Design review: a 94-residue minibinder against a DUF3990 domain-containing protein

The target is a DUF3990 domain-containing protein from Anoxybacillus, and the sequence shown may be only one of its domains.

Target sequence: MLNCFKKSFHGTIDVYAYSILENIDIKKGRHFTDFGQGFYVTSSYDQAKEWAMKKYRDHLNSISETKPAIVQLWLDIEALSRYVKSALIFERPDDKWSEFIYNCRKYGRKNVMYHSHDFVCGPLADGKIVPLMNKVERNEISLLEFKRHILPRGNIVNQLSLHTEEALAYVLHKEVHIIETFKISS
Starting binder sequence: SDDDFDDFLEFIKKQKDKYKKGEIDDDFKLEILDVYDESPDEFEYFFDIFKKVKSSSHHHHHSSSHFFIEEYFDEEFFKFLKKLFKKYLKKYPY

Predicted structure:
């Protein structure tokens, strides 16, 4: 699993892609995420493109003349896995993975990290996380039902979250690729 | 899907009601931002519907959709949401 991230992708917009090329700042990561605040990459170009297109759409009303972009990263995975102090790897979307995501998102609602790992690797969650978490907290569904609803529905796509400067030290190289867009009237 | 958008509309109504009561604390903002991260396309579609209703076109897409639109819309709340999202995207661009 981890070797798939030797070549990794982060989907964003051009303005932020060039900022990321210059320096990755963990504190610019959102707290309400599957593994908590960090810098997220995927081994799937198509998934990163979906991330880029989503962020592009989010910014159409806020930043004029922006374009979707991919930051391609080259990671020293062998050194990363050998020398960081702590790591967590989920090979499958199992009960441990689901429970970890629940806790990361629960803590993330309060802008708090659930864990102190240097990196976390595992499947992307699927589903409508906020309504499901609210139902768990109100005892309307069980944690087991929550875990079932966040399971990937199609092909499993994996993500790697970098949470510390120590993990970021193993990013060897970065390139920015602008995604060509056609004007969309709607 | 229609079920996803119905769930979204119920969330919006709940947050609008809290906003109008002045229940505007950090937990309120974070809950909205959590949904925004998950469902930005739903927010965009919702704002587009609001724009159409405000133009007073008297257009009926479907009776059920038009009926719920009046229940969920408030101009001050929408301006609040857009300002909140702009600040959030600037602070957390990743």

Both the structures and the binding outcomes here are computed from models of the two proteins together, not measured.

The first step puts glutamine in place of Tyr92, in the binder's C-terminal loop. Binding after this mutation is predicted to be worse than that of the template, the best design so far, so Tyr92 stays. In the template, Tyr92 lies against the target's Lys28, Gly29, Arg30 and His31, and its backbone hydrogen-bonds to Arg30. The glutamine variant has no reliable modeled placement, so its contacts cannot be compared. A likely reason for the loss is that glutamine has no aromatic ring to cover this stretch.

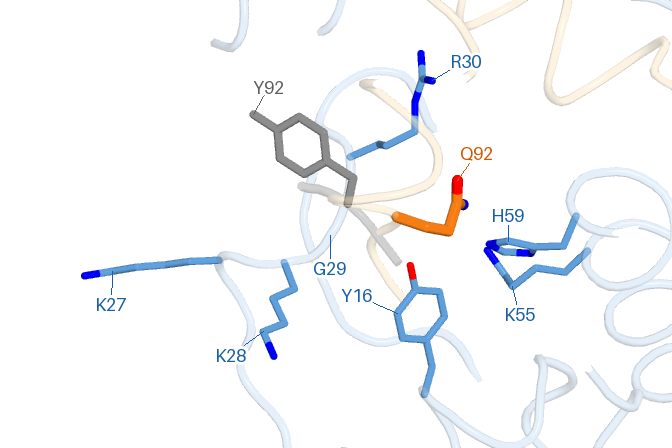
Glutamine (orange) in place of Tyr92 (gray), with Lys28, Gly29 and Arg30 among the target residues drawn in blue. These views use one predicted model apiece and draw its polar contacts as dashes; a bond that most other predictions lack is treated as absent in the text.

The next step places alanine in place of Asp34, on the binder's helix 2. Think of it as a large predicted upgrade to binding; alanine is carried forward. Asp34 touches the target's Phe32 and forms a salt bridge with Arg109. Alanine gives up the salt bridge but keeps the contact with Phe32, and the binder's nearby Glu38 now reaches Phe32 too. The inference is that a small nonpolar side chain suits the space beside Phe32 better than a charged one, by more than the salt bridge was worth.

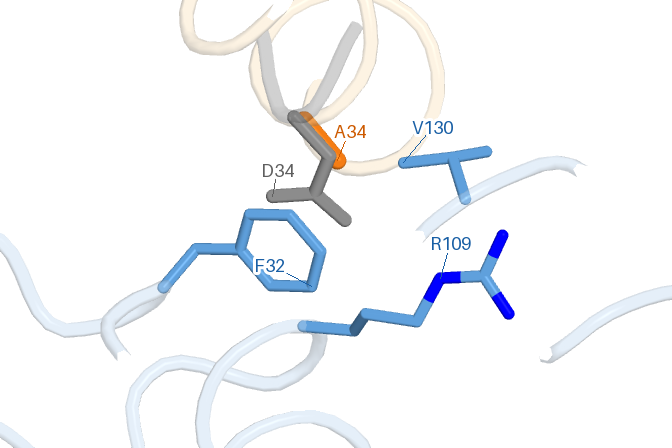
Alanine in place of Asp34, beside the target's Phe32, Arg109 and Val130.

Now the binder's C-terminal residue changes, with serine in place of Tyr94. This variant is predicted to lose a great deal of affinity for the target, and the template keeps its tyrosine. Tyr94 spreads over the target's Ile20, Ile24, Asp25, Lys28, Gly29 and Phe39, while its side chain hydrogen-bonds to the backbone of Asp25. Serine retains the backbone hydrogen bonds to Lys28 and Lys55, but of the side-chain contacts only the one with Lys28 remains. Serine is probably too small to cover the surface that tyrosine did.

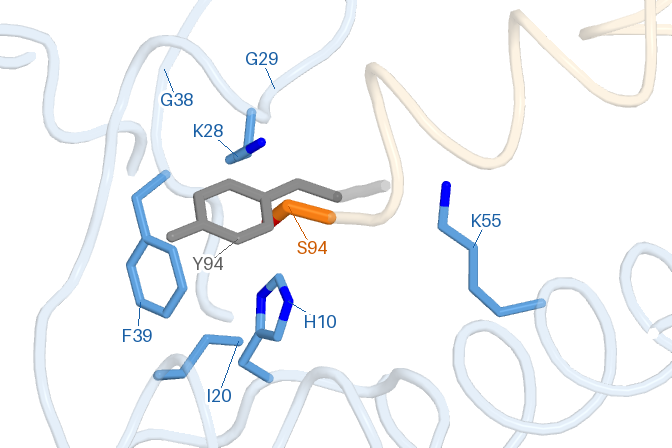
Serine in place of Tyr94, with Ile20, Lys28, Gly29, Phe39 and Lys55 among the target residues drawn.

Three mutations come together in the following step: asparagine in place of Leu30 and aspartate in place of Glu38, both on helix 2, and lysine in place of Leu89 on helix 4. Bottom line on the set: improved binding, as predicted, and all three enter the template. Leu30 lay against the target's Arg109 and Lys110; Asn30 instead hydrogen-bonds to the backbone of Arg109 and to Asn111. Leu89 rested on His59; Lys89 still does, and adds hydrogen bonds to the backbone of Asp58 and to Ser62. Asp38 keeps its side-chain hydrogen bonds to the backbone of Ile129 and Val130, but loses touch with Phe32 and drops a backbone bond to Lys128. Polar side chains may suit the polar surroundings of positions 30 and 89 better than leucine, though nothing here separates the three effects.

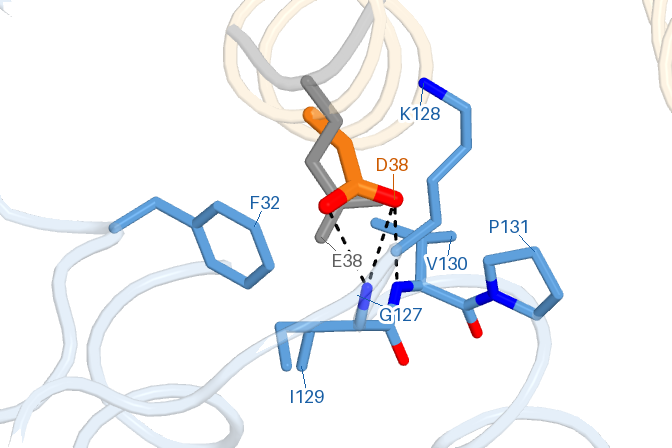
Aspartate in place of Glu38, near the target's Phe32, Lys128, Ile129 and Val130.

The next step is a single change, methionine in place of Asp38. Predicted verdict: strongly destabilizing for binding, so the aspartate stays. Asp38 sits against the target's Lys128, Ile129 and Val130, and its side chain hydrogen-bonds to the backbone of the latter two. Methionine has no dependable modeled placement, so its own contacts are unknown. What is certain is that its side chain lacks the carboxylate that makes those bonds, which is the likely source of the loss.

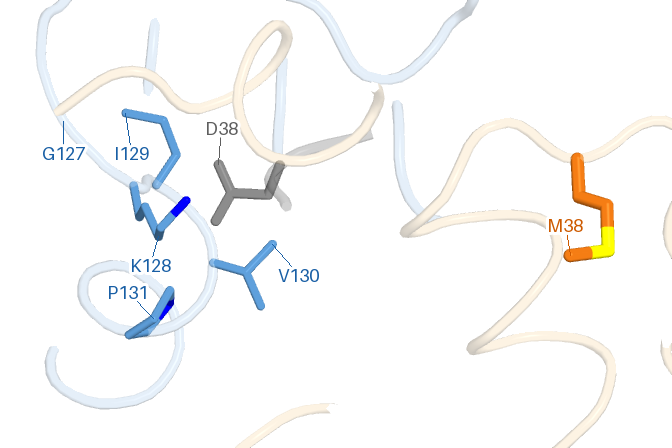
Methionine in place of Asp38, laid onto the earlier design's pose, with the target's Lys128, Ile129 and Val130 among the residues drawn.

Another group follows: arginine in place of Pro40 and tyrosine in place of Glu42, both on helix 3, with asparagine in place of Tyr94. Binding is predicted to be on par with that of the template, which stays unchanged. Arg40 forms a salt bridge with the target's Asp58 but sits near the like-charged Arg30. Tyr42 touches Lys128, where Glu42 had a salt bridge, and the binder's Asp41 switches its own salt bridge from Arg57 to Lys128. Asn94 keeps only Ile20, Lys28 and the backbone pairing with Lys28. Gains on helix 3 may offset losses at position 94, but the contacts do not show that this is so.

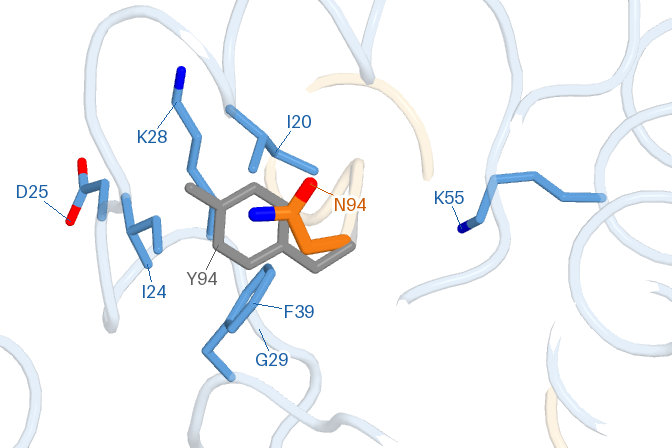
Asparagine in place of Tyr94, with Ile20, Ile24, Asp25, Lys28 and Phe39 among the target residues drawn.

Alanine in place of Asp41, on helix 3, is tested alone. Think of it as a neutral edit for binding, according to the prediction; the template keeps aspartate. Asp41 forms a salt bridge with the target's Arg57, and alanine makes no lasting contact at all. The inference is that this salt bridge contributes little, perhaps because it is exposed to water.

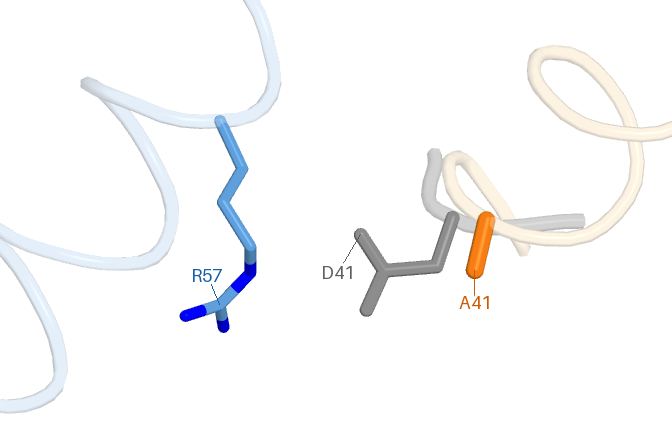
Alanine in place of Asp41, with the target's Arg57.

The next set is histidine in place of Tyr36 on helix 2, tyrosine in place of Ser39 in the loop that follows, and tryptophan in place of Tyr94. The variant is predicted to lose much of its affinity for the target, and none of the three is kept. His36 preserves the hydrogen bond to the target's Asp58. Tyr39 gains contact with Lys128 and Pro131, where Ser39 had almost none. Trp94 still bonds to the backbone of Asp25 and reaches Tyr16 and Ser19, but leaves Ile24 and Phe39. Elsewhere, the binder's Glu42 loses its salt bridge with Lys128. Tryptophan's extra bulk may fit poorly where tyrosine sat, yet the contacts do not settle which mutation does the harm.

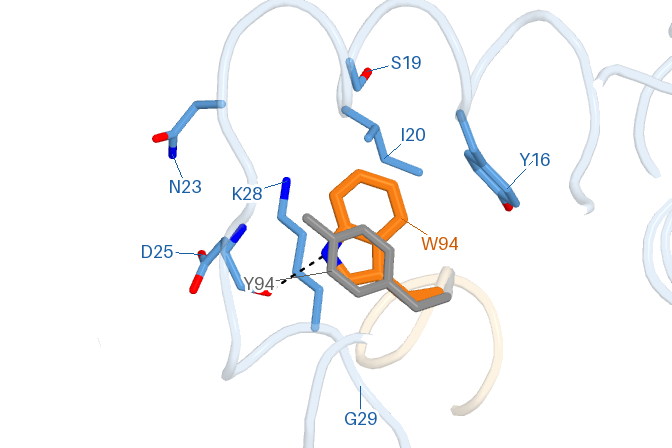
Tryptophan in place of Tyr94, with Tyr16, Ser19, Ile20, Asp25 and Lys28 among the target residues drawn.

Arginine in place of Lys91, near the end of helix 4, comes next. Bottom line on this mutation: binding unaffected, as far as the prediction goes, and lysine remains. Both side chains only graze the target's Lys27 and Lys28. Since one positive charge replaces another at the edge of the interface, little change would be expected.

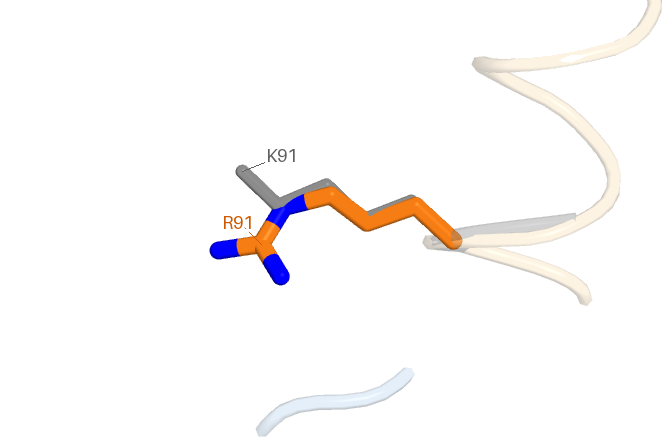
Arginine in place of Lys91, where no target residue lies close enough to be drawn.

Three mutations are then combined: tyrosine in place of Val35 and glutamate in place of Asp38, both on helix 2, and glutamate in place of Lys91 on helix 4. Predicted verdict: stabilizing for binding, and the template takes on all three, which returns position 38 to its original residue. Val35 hardly met the target, while Tyr35 lies against Val130 and Pro131. Glu38 keeps the contacts of Asp38, including the side-chain bonds to the backbone of Ile129 and Val130, and its own backbone now bonds to Lys54. Glu91 makes only marginal contact with Lys28. The binder's Asn30 and Leu33 also come to rest on Phe32. The larger aromatic side chain at 35 plausibly helps by covering more nonpolar surface, but the mutations were not tested apart.

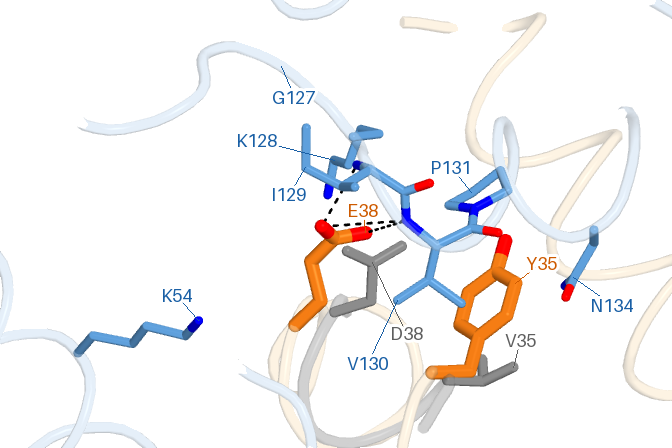
Glutamate in place of Asp38 and tyrosine in place of Val35, with Lys54, Ile129, Val130 and Pro131 among the target residues drawn.

Next come tryptophan in place of Tyr35, tryptophan in place of Tyr36, and asparagine in place of Tyr94. Binding of this triple variant is predicted to match that of the template, which is left as it was. Trp35 holds the same Val130 and Pro131 contacts, as might be expected of another large aromatic. Trp36 loses the hydrogen bond to the target's Asp58, and Asn94 again gives up most of what Tyr94 touched. The binder's Asp4 gains a salt bridge with Lys128, while Asp41 loses the one with Arg57. Why the balance comes out even is not clear from these contacts.

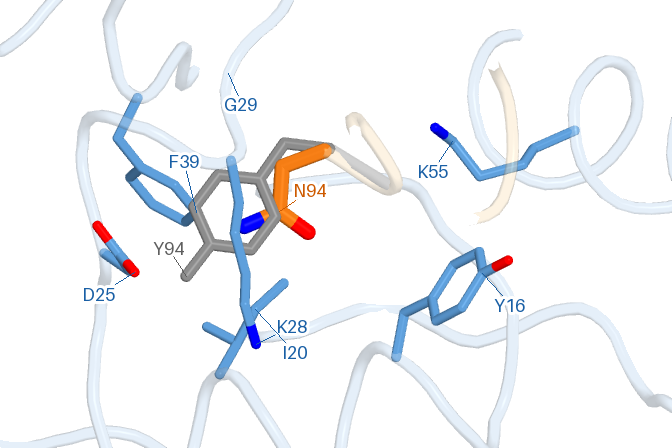
Asparagine in place of Tyr94, with Ile20, Asp25, Lys28 and Phe39 among the target residues drawn.

The following step joins phenylalanine in place of Tyr36, tyrosine in place of Glu38, and tyrosine in place of Asp41. Think of the set as a severe predicted downgrade to binding; the template keeps its own residues. Phe36 has no lasting contact and cannot hydrogen-bond to Asp58 through its side chain. Tyr38 turns to Arg30 and Phe32, abandoning Lys128, Ile129, Val130 and the bonds there. Tyr41 loses the salt bridge with Arg57, but removing that bridge alone was neutral. Suspicion therefore falls most on position 38, where the acid's hydrogen bonds disappear, though this set does not prove it.

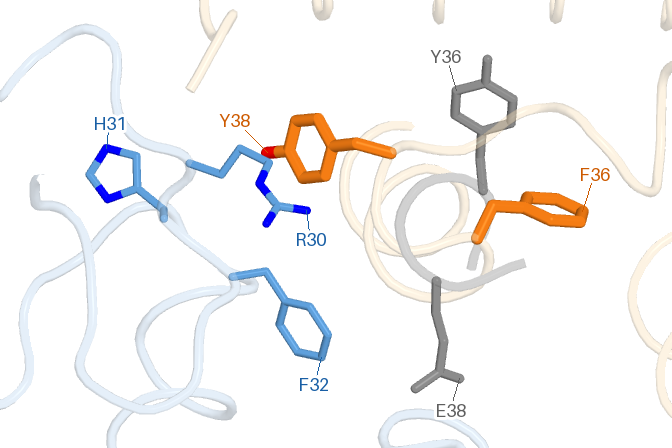
Tyrosine in place of Glu38 and phenylalanine in place of Tyr36, with the old binder laid onto the new pose beside the target's Arg30, His31 and Phe32.

Glutamate in place of Asp7, on helix 1, is a single change. The variant is predicted to keep the affinity of the template, and aspartate stays. Asp7 forms a salt bridge with the target's Lys135. Glutamate keeps it, adds another with Arg138 and touches Pro131. The negative charge is the same in both, which probably explains the similar result; the extra contacts bring no predicted gain.

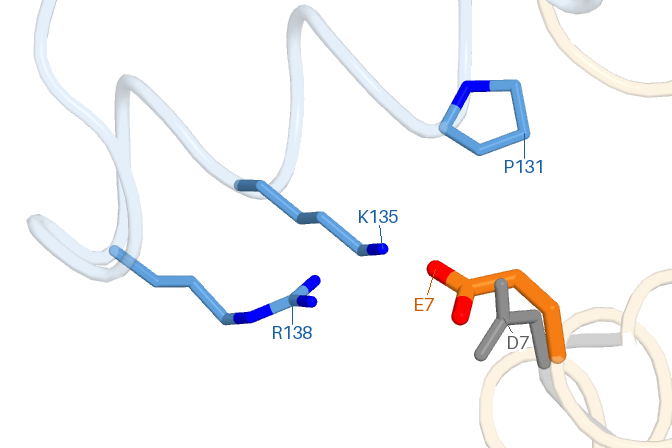
Glutamate in place of Asp7, with the target's Pro131, Lys135 and Arg138.

Another combination puts aspartate in place of Glu31 and histidine in place of Ala34, both on helix 2, and phenylalanine in place of Lys89 on helix 4. Bottom line on the three: much poorer binding is predicted, and none is adopted. Asp31 gains a salt bridge with the target's Arg109. His34 still meets Phe32 and Arg109 but loses Val130. Phe89 lies against Arg30, Asp58 and His59, without Lys89's salt bridge and hydrogen bond at Asp58. The binder's Asn30 and Leu33 also come away from Phe32. An uncharged ring answers Asp58 less well than lysine does, which may be part of the cause; the share of each mutation is unknown.

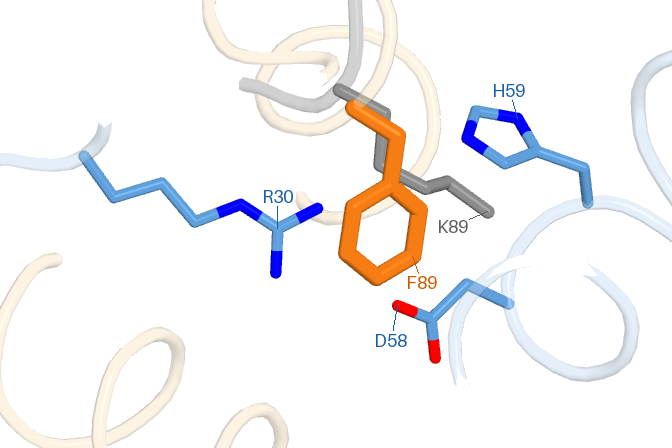
Phenylalanine in place of Lys89, with the target's Arg30, Asp58 and His59.

The next step is isoleucine in place of Leu33, on helix 2. Predicted verdict: destabilizing for binding, so leucine stays. Leu33 rests on the target's Phe32, and isoleucine finds no steady contact. Its neighbors shift as well: Asn30 leaves Phe32, Ala34 leaves Arg109 and Tyr35 leaves Pro131. The two side chains match in size and polarity, so the difference presumably lies in their shape.

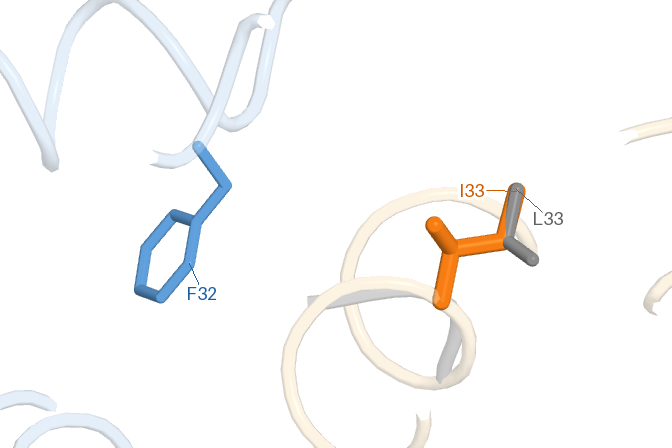
Isoleucine in place of Leu33, with the target's Phe32.

Three helix 2 mutations now go in together: glutamate in place of Asp27, arginine in place of Leu33, and leucine in place of Tyr35. Binding is predicted to be far worse than that of the template, which is retained. Glu27 loses the salt bridge with the target's Lys110 despite carrying the same charge. Arg33 makes no lasting contact, so Phe32 is again left without its partner. Leu35 keeps Val130 but not Pro131. A charged side chain is probably a poor match for Phe32, yet the three effects cannot be separated.

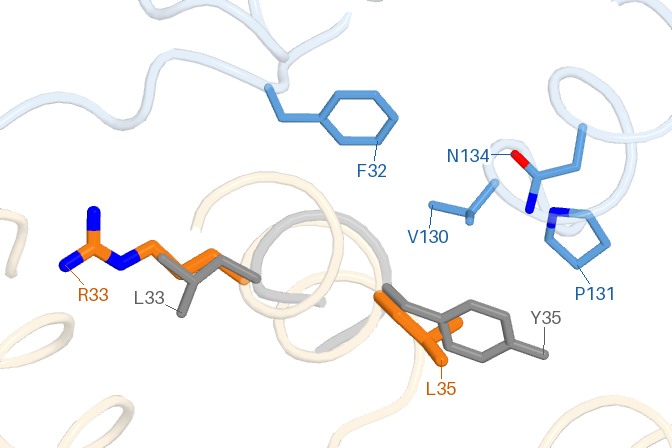
Leucine in place of Tyr35 and arginine in place of Leu33, with the target's Phe32, Val130, Pro131 and Asn134.

The best design is thus the template set when Tyr35, Glu38 and Glu91 came in. It differs from the start by Asn30, Ala34, Tyr35, Lys89 and Glu91, and is predicted to bind far better.

Final binder sequence: SDDDFDDFLEFIKKQKDKYKKGEIDDDFKNEILAYYDESPDEFEYFFDIFKKVKSSSHHHHHSSSHFFIEEYFDEEFFKFLKKLFKKYKKEYPY

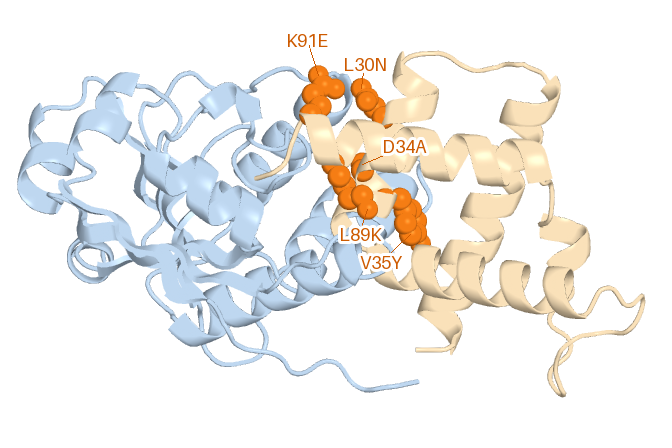
The whole final complex, with the target in pale blue, the binder in pale orange and the side chains that differ from the start as orange spheres.

For this target, the predictions favor a binder whose helix 2 carries much of the interface. Facing Phe32, position 34 wants something small and nonpolar: alanine in place of aspartate is the clearest single gain. Position 33 wants leucine; even isoleucine costs binding. Position 38 wants an acid whose side chain can hydrogen-bond to the backbone of Ile129 and Val130. Methionine there is costly on its own, and tyrosine appears in a failed group. Position 35 seems to favor a large aromatic against Val130 and Pro131, and lysine at 89 seems to suit Asp58, but both rest on grouped mutations.

In the C-terminal loop, tyrosine at 92 is worth keeping over glutamine. At 94, tyrosine is the safe choice: serine alone is very costly, and tryptophan came with a large loss in company. Asparagine was twice tolerated within groups, so covering every residue around Ile20 and Phe39 may not be essential.

Other positions look more forgiving. The salt bridge from Asp41 to Arg57 can go without predicted cost, Asp7 can become glutamate, and Lys91 can become arginine. The main things to avoid are a charge facing Phe32, loss of the acid at 38, and trust in contact counts alone, since added salt bridges did not reliably bring better predicted binding.